# Editing an antibody Fv against a DUF503 domain-containing protein

The target was a DUF503 domain-containing protein from unclassified Chloroflexota, possibly a single domain of it: MALCYIEIKIDLPFAQNLKDKRSILTSISSRISKKYNVSIAEIDFNDVWKSAKLGMAIVAQNGRIFDSMIECITVYIETTFPEIRVSIIHKEIL

The starting Fv (heavy chain H:, light chain L:, each numbered sequentially; target residues unprefixed) was: VH: EVKLVESGGGLVKPGGSLKLSCAASGFDFDDYPMSWVRQTPEKRLEWVVSIYVLGRIFYLDSVKGRFTVSRDNARNILYLQMTSLRSEDTAMYFCARLKLYRSGYAFGMDVWGAGTSVTVSS VL: DVLMTQTPLSLPVSLGDQASISCRSSQTFSDDDWPFTLDWFLQKPGQSPKLLIYKVSNRASGVPDRFSGSGSGTDFTLKISRVEAEDLGVYYCFQASIGRSTFGGGTKLEIK

A model of the two together, with the target as the first chain:
Amino acid sequence: MALCYIEIKIDLPFAQNLKDKRSILTSISSRISKKYNVSIAEIDFNDVWKSAKLGMAIVAQNGRIFDSMIECITVYIETTFPEIRVSIIHKEIL
Amino acid sequence: EVKLVESGGGLVKPGGSLKLSCAASGFDFDDYPMSWVRQTPEKRLEWVVSIYVLGRIFYLDSVKGRFTVSRDNARNILYLQMTSLRSEDTAMYFCARLKLYRSGYAFGMDVWGAGTSVTVSS
Amino acid sequence: DVLMTQTPLSLPVSLGDQASISCRSSQTFSDDDWPFTLDWFLQKPGQSPKLLIYKVSNRASGVPDRFSGSGSGTDFTLKISRVEAEDLGVYYCFQASIGRSTFGGGTKLEIK
Repeated sequence: MALCYIEIKIDLPFAQNLKDKRSILTSISSRISKKYNVSIAEIDFNDVWKSAKLGMAIVAQNGRIFDSMIECITVYIETTFPEIRVSIIHKEIL
Repeated sequence: EVKLVESGGGLVKPGGSLKLSCAASGFDFDDYPMSWVRQTPEKRLEWVVSIYVLGRIFYLDSVKGRFTVSRDNARNILYLQMTSLRSEDTAMYFCARLKLYRSGYAFGMDVWGAGTSVTVSS
Repeated sequence: DVLMTQTPLSLPVSLGDQASISCRSSQTFSDDDWPFTLDWFLQKPGQSPKLLIYKVSNRASGVPDRFSGSGSGTDFTLKISRVEAEDLGVYYCFQASIGRSTFGGGTKLEIK
């Protein structure tokens, strides 16, 4: 059994207020969770509406698949949500 | 096969209303931004509106307040509700899928329907 | 607002010729504020437009390598190295943006 934790930074240049940001992040998190077996939470920038940091945890039977899963999730985000900017800023395999 | 089919066009008087539909099939509709583009009788193309996956909508200024885009992700249908129609809205209306290419936020309308004709005339 | 000016408006050619179509924007294509770039479309008679080139120089799926795009700043070019009958139609450049987007006026590629 293996665990991977990643942090992604999201820029939301079109967010209009904190309520709008919260709705956007809920939609992103829901859509990722629908397609991938991950746990997601906002972990920083809670009071800043044009930025967010999400933490994601991935559990797998072994660690060989983490790089491919991260790539799939990253491609999905980058090719689905053009109105945001995303970058991976931390990765840790436990 | 990826496919877009528009319907709902017709002849309408100035000030009237029409609702256009675009039925999508062959792809995960709710993961793609969508656009309406129109072509005037003079063959000029005009982008009309884009609706993004997260709900953001951008309109051409001349249609803002008169046109409303919406989507039904359960039924794979894109809509354009047009009101207060003017003669300059006369055009062939196309539905298009926006594809994001990973190479640095590149966008392309990679799939188009055949269009539905709207004529606004007395 | 970004204005997209295409030249020429009409481009008569013989089959096998090289063709070159220009697109000029009223503003520099910088993505400092938001991502935008330039696409090219071909509309053949009686058909809807089809994507040829995205992000200045990338060919869309199924587009022959005789089509190439280039440019930067405000000036962009589409080249066809050897025109075939299937290439005839109207070419449009398009400022591709998340927000407002604008087509050029079109260039008709036709036989002399």

All structures and binding effects described here were predicted by computation, and none was measured.

1. The first design combined H:Y52P and H:L54F in CDR-H2. H:Tyr52 had rested against Pro82 and Glu83 in a target loop, while H:Leu54 had touched Ile28, Phe81 and Glu83 and hydrogen-bonded to Glu83 through its backbone. The modelled interaction became much weaker, and the starting design remained the running best. The complex could not be modelled reliably; proline may have distorted the CDR, or phenylalanine crowded the site.

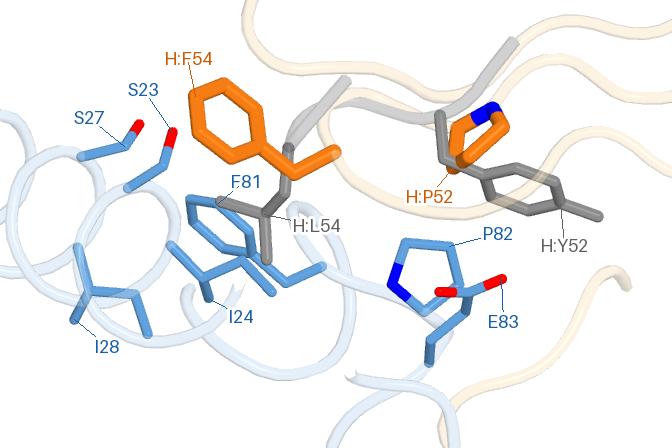
H:L54F and H:Y52P near Ile28, Phe81, Pro82 and Glu83, with old side chains gray, new ones orange and target residues blue. In every panel, a dashed line is a polar contact in that particular model; the text follows the consensus of the predictions, so the two can differ.

2. H:Y105R changed a CDR-H3 tyrosine that grazed Val86, and L:I98L a CDR-L3 isoleucine lying against Phe14, Pro82 and Glu83. The pair was expected to help and became the running best. L:Leu98 only brushed Pro82 and Glu83, and H:Arg105 sat near the like-charged Arg85. L:Pro35 gained contact with Pro82, while H:Leu54 lost its hydrogen bond. These contacts did not readily explain the improvement.

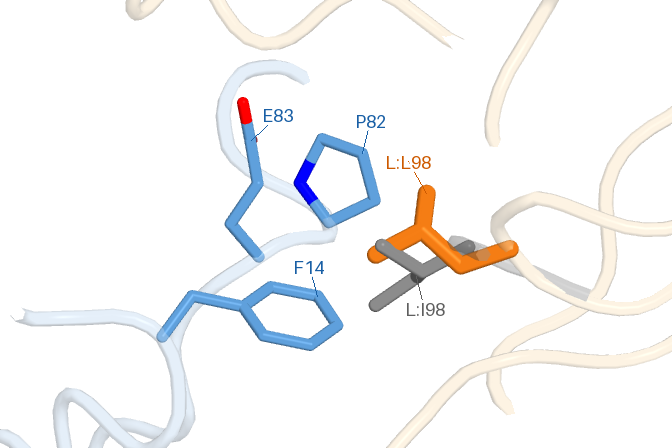
L:I98L beside Phe14, Pro82 and Glu83.

3. Next came H:L54H, at the leucine touching Ile28, Phe81 and Glu83, with L:W34R, at a CDR-L1 tryptophan that skimmed Pro82 and Glu83. A far weaker modelled interaction ruled out both edits. No dependable binding arrangement emerged, although a polar histidine ring plausibly suited the hydrophobic Ile28 and Phe81 less well than leucine.

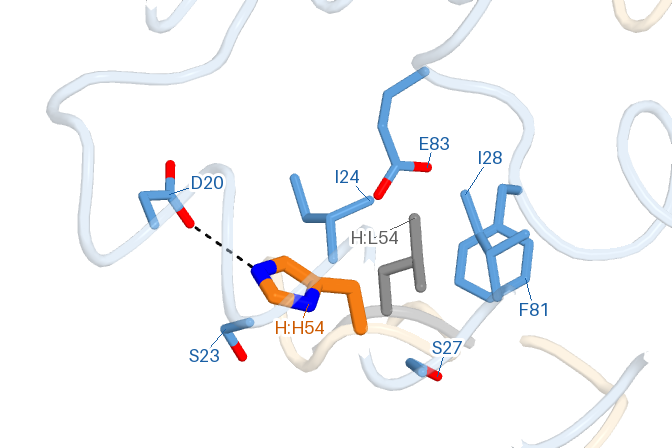
H:L54H near Ile24, Ile28, Phe81 and Glu83.

4. H:R102N replaced a CDR-H3 arginine that formed salt bridges with Glu71 and Glu78 and leaned on Val75, all in one helix. H:R105K replaced the arginine near Arg85. Together they were expected to hurt and were dropped. Neither new residue held a lasting contact, and L:Pro35 left Pro82. Asparagine, short and neutral, probably could not substitute for arginine between the glutamates.

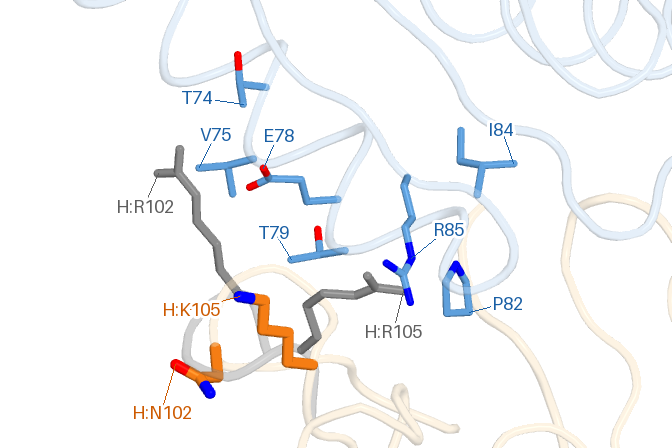
H:R102N and H:R105K near Val75, Glu78 and Arg85.

5. This design paired H:R102N, at the arginine bridging Glu71 and Glu78, with L:W34F, at the tryptophan bordering Pro82 and Glu83. The modelled interaction weakened, leaving the running best unchanged. H:Asn102 made no stable contact, L:Phe34 lightly touched Pro82 and Arg85, and H:Ser103 gained a hydrogen bond to Glu78. Two setbacks with different partner edits suggested that the lost salt bridges mattered.

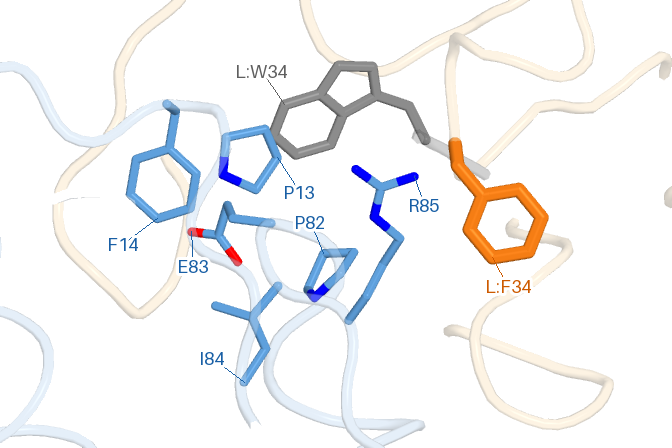
L:W34F near Pro82, Glu83 and Arg85.

6. H:Y52Q removed the ring lying on Pro82 and Glu83, and L:D32E lengthened a CDR-L1 aspartate whose backbone hydrogen-bonded to Arg85 in a target strand. The edits were expected to hurt badly and were discarded. H:Gln52 hardly reached its neighbours and L:Glu32 disengaged. Although H:Arg105 and H:Phe107 gained contacts with Pro82, H:Leu54 lost Ile28, H:Arg102 lost Val75 and L:Pro35 lost Pro82. Tyrosine's flat face may have been needed to cover the proline.

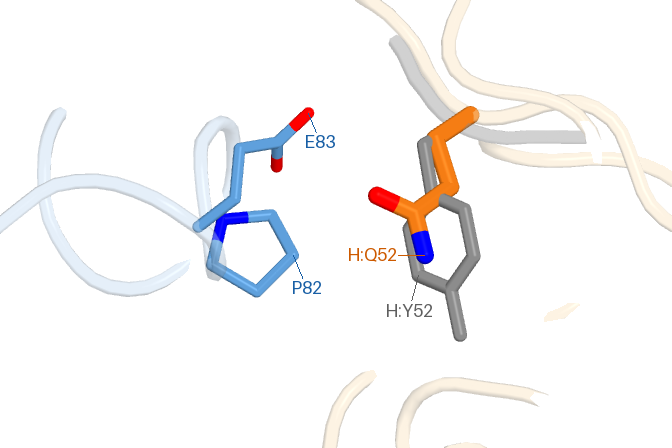
H:Y52Q beside Pro82 and Glu83.

7. H:D31N neutralised a CDR-H1 aspartate that formed salt bridges with Arg31 and Lys35 and both touched and hydrogen-bonded to Tyr76. H:L100Y enlarged a CDR-H3 leucine seated on Thr79 and Pro82. The modelled interaction was much weaker, so neither was kept. H:Asn31 hydrogen-bonded to Arg31 and Tyr76, and H:Tyr100 additionally reached Glu78, but the salt bridges vanished, along with that from H:Asp28 to Lys35. This basic helix face probably needed a negative charge.

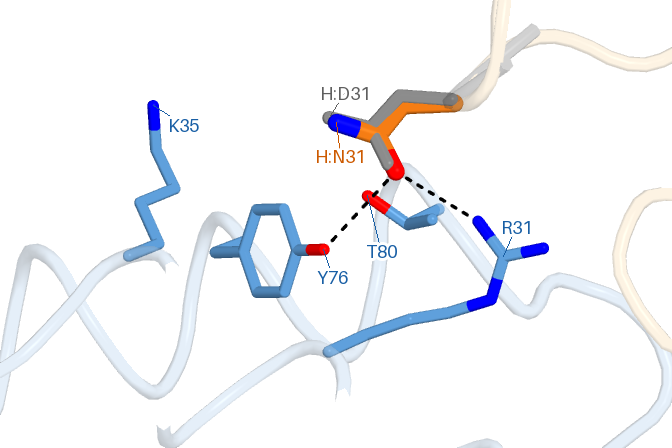
H:D31N among Arg31, Lys35, Tyr76 and Thr80.

8. H:L100P altered the same leucine on Thr79 and Pro82, while L:N58Y changed a CDR-L2 residue without regular target contact. Expected to hurt considerably, the design was set aside. L:Tyr58 stayed clear of the target, and H:Pro100 retained only Thr79. H:Arg102 also lost Val75 and its salt bridge to Glu78, suggesting that proline had reshaped CDR-H3.

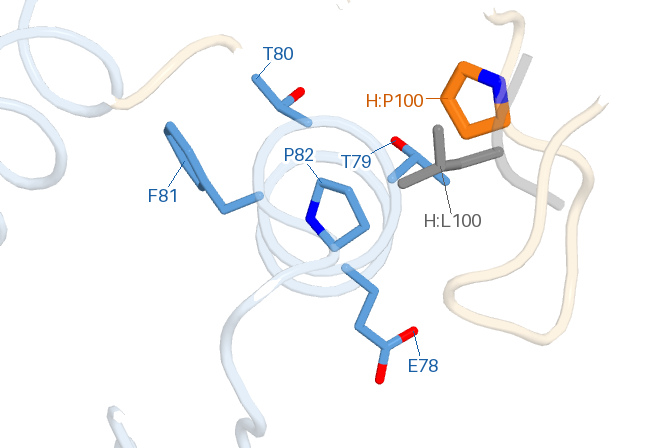
H:L100P near Glu78, Thr79 and Pro82.

9. H:L100V shortened the leucine against Thr79 and Pro82, and L:D33K reversed the charge of a CDR-L1 aspartate that just reached Arg85. The modelled interaction grew stronger, and both edits entered the running best. H:Val100 preserved both contacts, while L:Lys33 lay against the loop residue Pro13. A compact aliphatic group seemed sufficient at H:100, though the gain could have come from either edit.

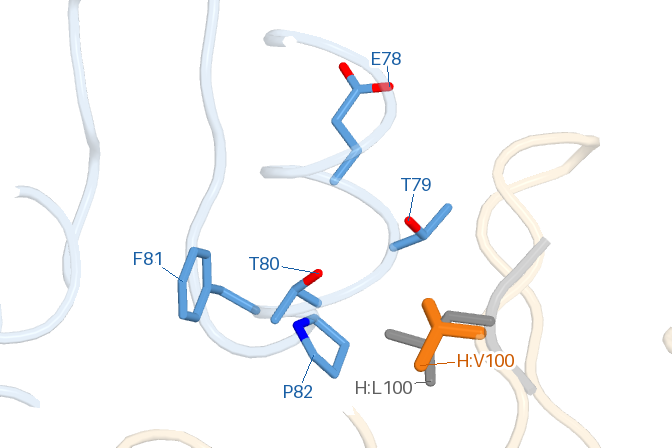
H:L100V near Thr79 and Pro82.

10. H:V53D put a charge in place of a CDR-H2 valine nestled against Arg31, Thr80 and Phe81. It came with L:D32Y, at the aspartate whose backbone bonded to Arg85. The modelled interaction weakened sharply, and the running best stood. H:Asp53 formed a salt bridge with Arg31 and still touched Phe81, but lost Thr80, as did H:Asp31; L:Tyr32 made no lasting contact. The new ion pair may not have repaid the cost of placing a carboxylate against Phe81.

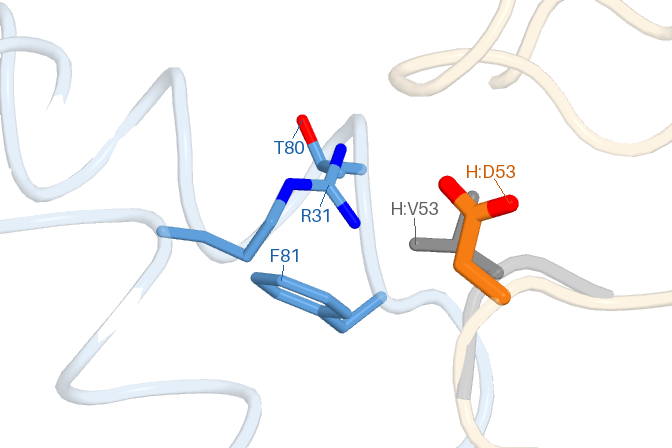
H:V53D among Arg31, Thr80 and Phe81.

11. Two arginines changed in H:R56V and H:R102E. H:Arg56, in CDR-H2, had bonded to the Phe14 backbone and formed a salt bridge with Asp20, while H:Arg102 had engaged Glu71, Glu78 and Val75. This design was expected to hurt and was not retained. H:Val56 exchanged the polar bonds for packing against Phe14 and Glu83. H:Glu102 held no contact, probably repelled by the target's glutamates.

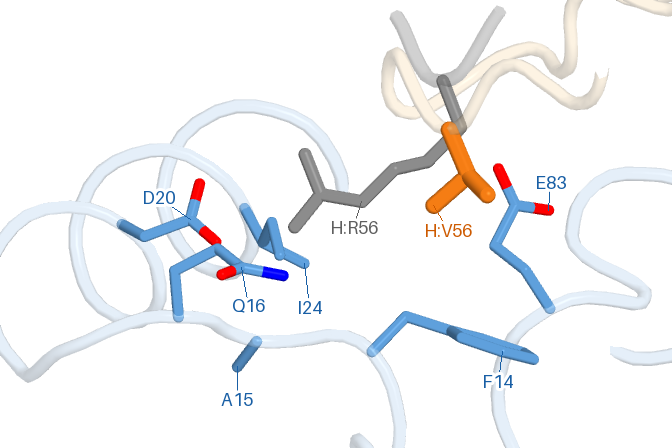
H:R56V near Phe14, Asp20 and Glu83.

12. H:V53G deleted the side chain touching Arg31, Thr80 and Phe81, and H:R105E reversed the charge of an arginine by then resting on Arg85. A much weaker modelled interaction followed, and both were dropped. H:Gly53 offered only a backbone hydrogen bond to Glu83, and H:Glu105 did not engage Arg85 despite its complementary charge. Glycine probably left valine's space unfilled.

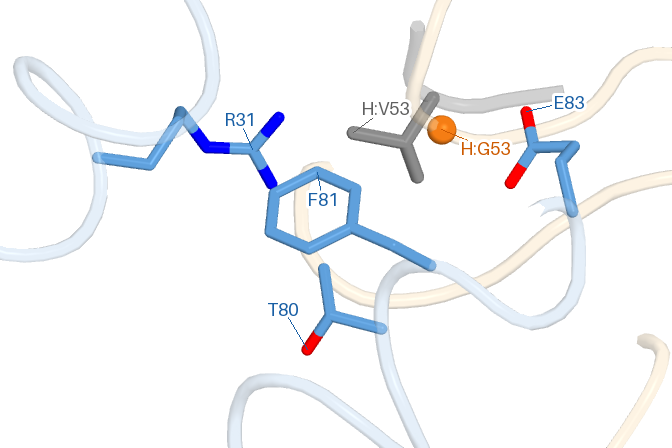
H:V53G near Arg31, Thr80, Phe81 and Glu83.

13. H:V53Q lengthened the residue against Arg31, Thr80 and Phe81, while H:R102N removed the arginine spanning Glu71, Val75 and Glu78. The combination was expected to hurt greatly and went no further. H:Gln53 kept Arg31 and Phe81 and hydrogen-bonded to the Thr80 backbone, whereas H:Asn102 merely grazed Thr79. As with aspartate, a new polar bond at H:53 seemed a poor exchange for valine's nonpolar fit, although the lost salt bridges probably contributed.

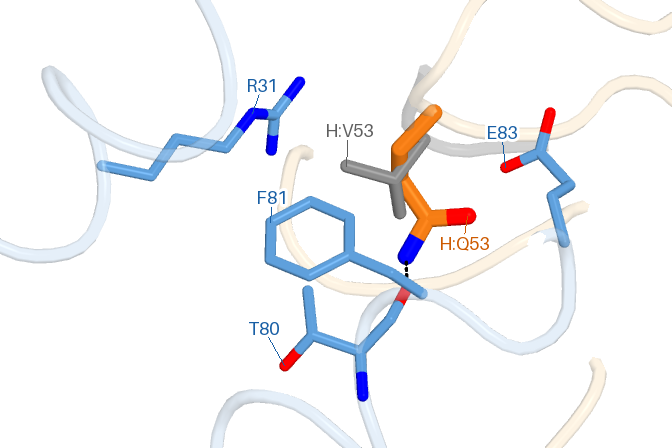
H:V53Q near Arg31, Thr80 and Phe81.

14. L:K33H replaced the lysine on Pro13, and L:L98I restored isoleucine where leucine touched Pro82 and Glu83. The modelled interaction was essentially unchanged, so the running best was kept. L:His33 made a backbone hydrogen bond to Arg85, and L:Ile98 met Phe14 and Pro82. Both positions appeared to allow some latitude, unless opposing effects had cancelled.

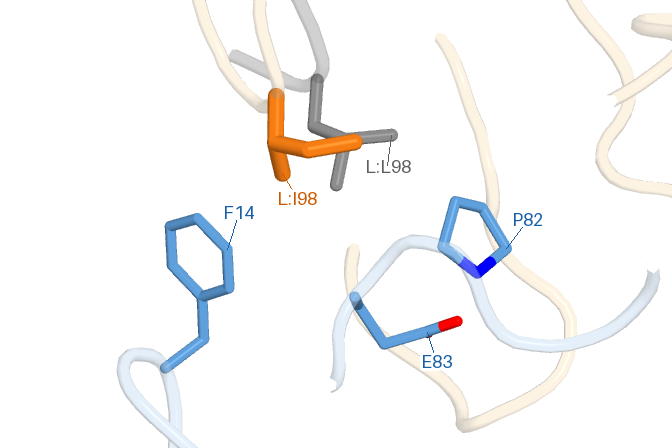
L:L98I beside Phe14, Pro82 and Glu83.

15. H:L54V shortened the leucine then contacting Ile24, Ile28, Phe81 and Glu83, and L:W34I removed the tryptophan ring from Phe14. These edits were expected to hurt severely and were abandoned. H:Val54 touched Ile24, Ser27 and Phe81 but no longer Ile28 or Glu83, and L:Ile34 lost contact with the target. Valine was probably too short to fill the site between helix and loop.

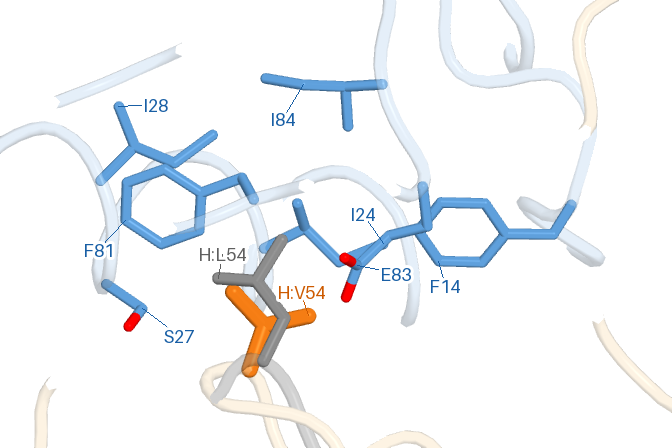
H:L54V near Ile24, Ser27, Ile28 and Phe81.

16. H:L54V, at the leucine among Ile24, Ile28, Phe81 and Glu83, was then combined with H:D30W, at a CDR-H1 aspartate whose backbone bonded to Arg31. Again the modelled interaction was far weaker, and the running best held. H:Trp30 preserved the backbone bond, and L:Trp34 gained contacts with Pro82, Ile84 and Arg85, but H:Val54 once more missed Ile28 and Glu83. The repetition pointed to leucine's reach, without clearing H:D30W.

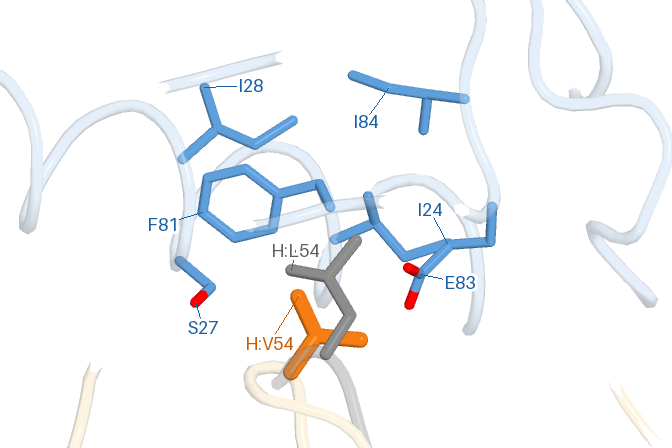
H:L54V near Ile24, Ile28, Phe81 and Glu83.

17. H:D31S replaced the aspartate engaging Arg31, Lys35, Tyr76 and Thr80, and H:R102K the arginine engaging Glu71, Val75 and Glu78. With a weaker modelled interaction, the design was not carried forward. H:Ser31 only skimmed Tyr76 and Thr80. H:Lys102 kept Val75 but formed neither salt bridge, suggesting that arginine's longer reach and broad guanidinium group mattered beyond charge alone.

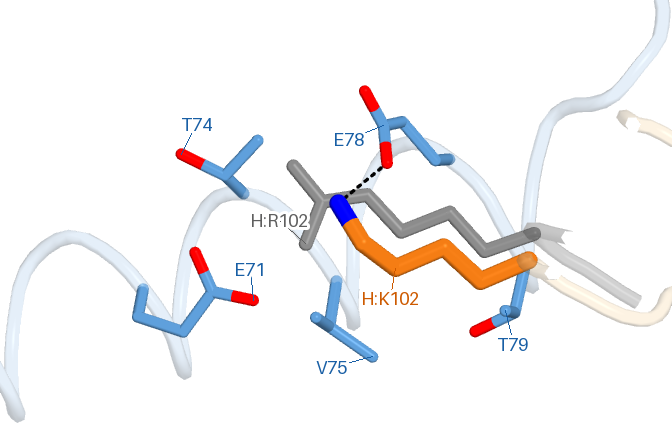
H:R102K near Glu71, Val75 and Glu78.

18. H:F107I changed a CDR-H3 phenylalanine with no persistent contact at this stage, and L:P35N a CDR-L1 proline touching Pro82. The pair was expected to help and became the running best. H:Ile107 settled against Pro82 as L:Asn35 withdrew. H:Pro33 also gained Pro82, H:Tyr52 gained Glu83 and H:Phe58 gained Phe14, while L:Leu98 lost Glu83. Better packing around Pro82 was a plausible cause, though the edits were never separated.

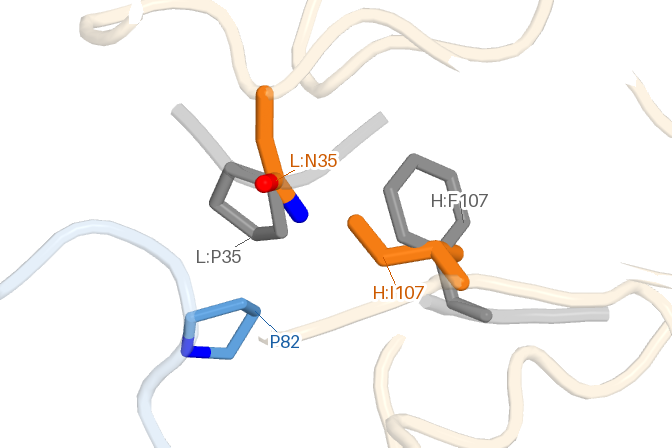
L:P35N and H:F107I beside Pro82.

Design 18 was the best overall, with a confidently modelled interaction far stronger than at the start. It carried H:L100V, H:Y105R, H:F107I, L:D33K, L:P35N and L:I98L: VH: EVKLVESGGGLVKPGGSLKLSCAASGFDFDDYPMSWVRQTPEKRLEWVVSIYVLGRIFYLDSVKGRFTVSRDNARNILYLQMTSLRSEDTAMYFCARLKVYRSGRAIGMDVWGAGTSVTVSS VL: DVLMTQTPLSLPVSLGDQASISCRSSQTFSDDKWNFTLDWFLQKPGQSPKLLIYKVSNRASGVPDRFSGSGSGTDFTLKISRVEAEDLGVYYCFQASLGRSTFGGGTKLEIK

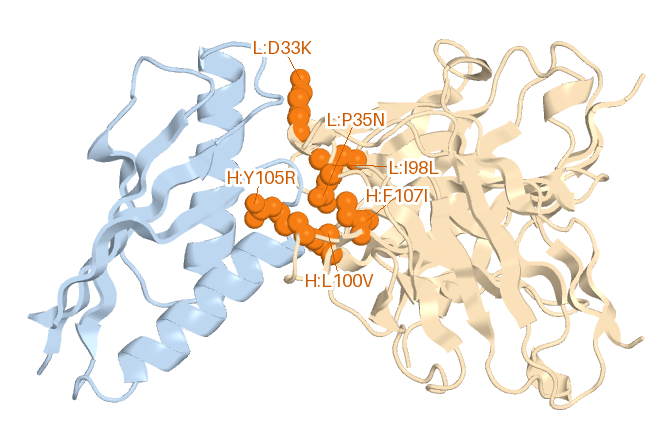
The whole final complex, with the target pale blue, the binder pale orange and side chains differing from the start as orange spheres.

Because edits came in pairs, the preferences of single positions remained inferences. The predictions favored a nonpolar cover for the loop around Phe81 and Pro82. Pro82 was surrounded by H:Pro33, the ring of H:Tyr52 and the aliphatic H:Val100, H:Ile107 and L:Leu98. Phe81 was best met by valine at H:53 and by leucine at H:54, which also reached Ile28. Nearby, Phe14 was covered by H:Arg56, H:Phe58, L:Lys33, L:Trp34 and L:Leu98.

On the helices, the predictions favored complementary charges: aspartate at H:31 facing Arg31 and Lys35, supported by H:Asp28, and arginine at H:102 spanning Glu71 and Glu78. At Arg85 they favored keeping L:Asp32 with its backbone hydrogen bond, and tolerated H:Arg105 despite its like charge.

They argued against proline or glutamine at H:52, glycine or polar residues at H:53, shorter or ring-bearing residues at H:54, and proline or tyrosine at H:100. Above all, they favored keeping CDR-H2, H:Asp31 and H:Arg102 intact while adjusting the surrounding positions in CDR-H3 and the light chain.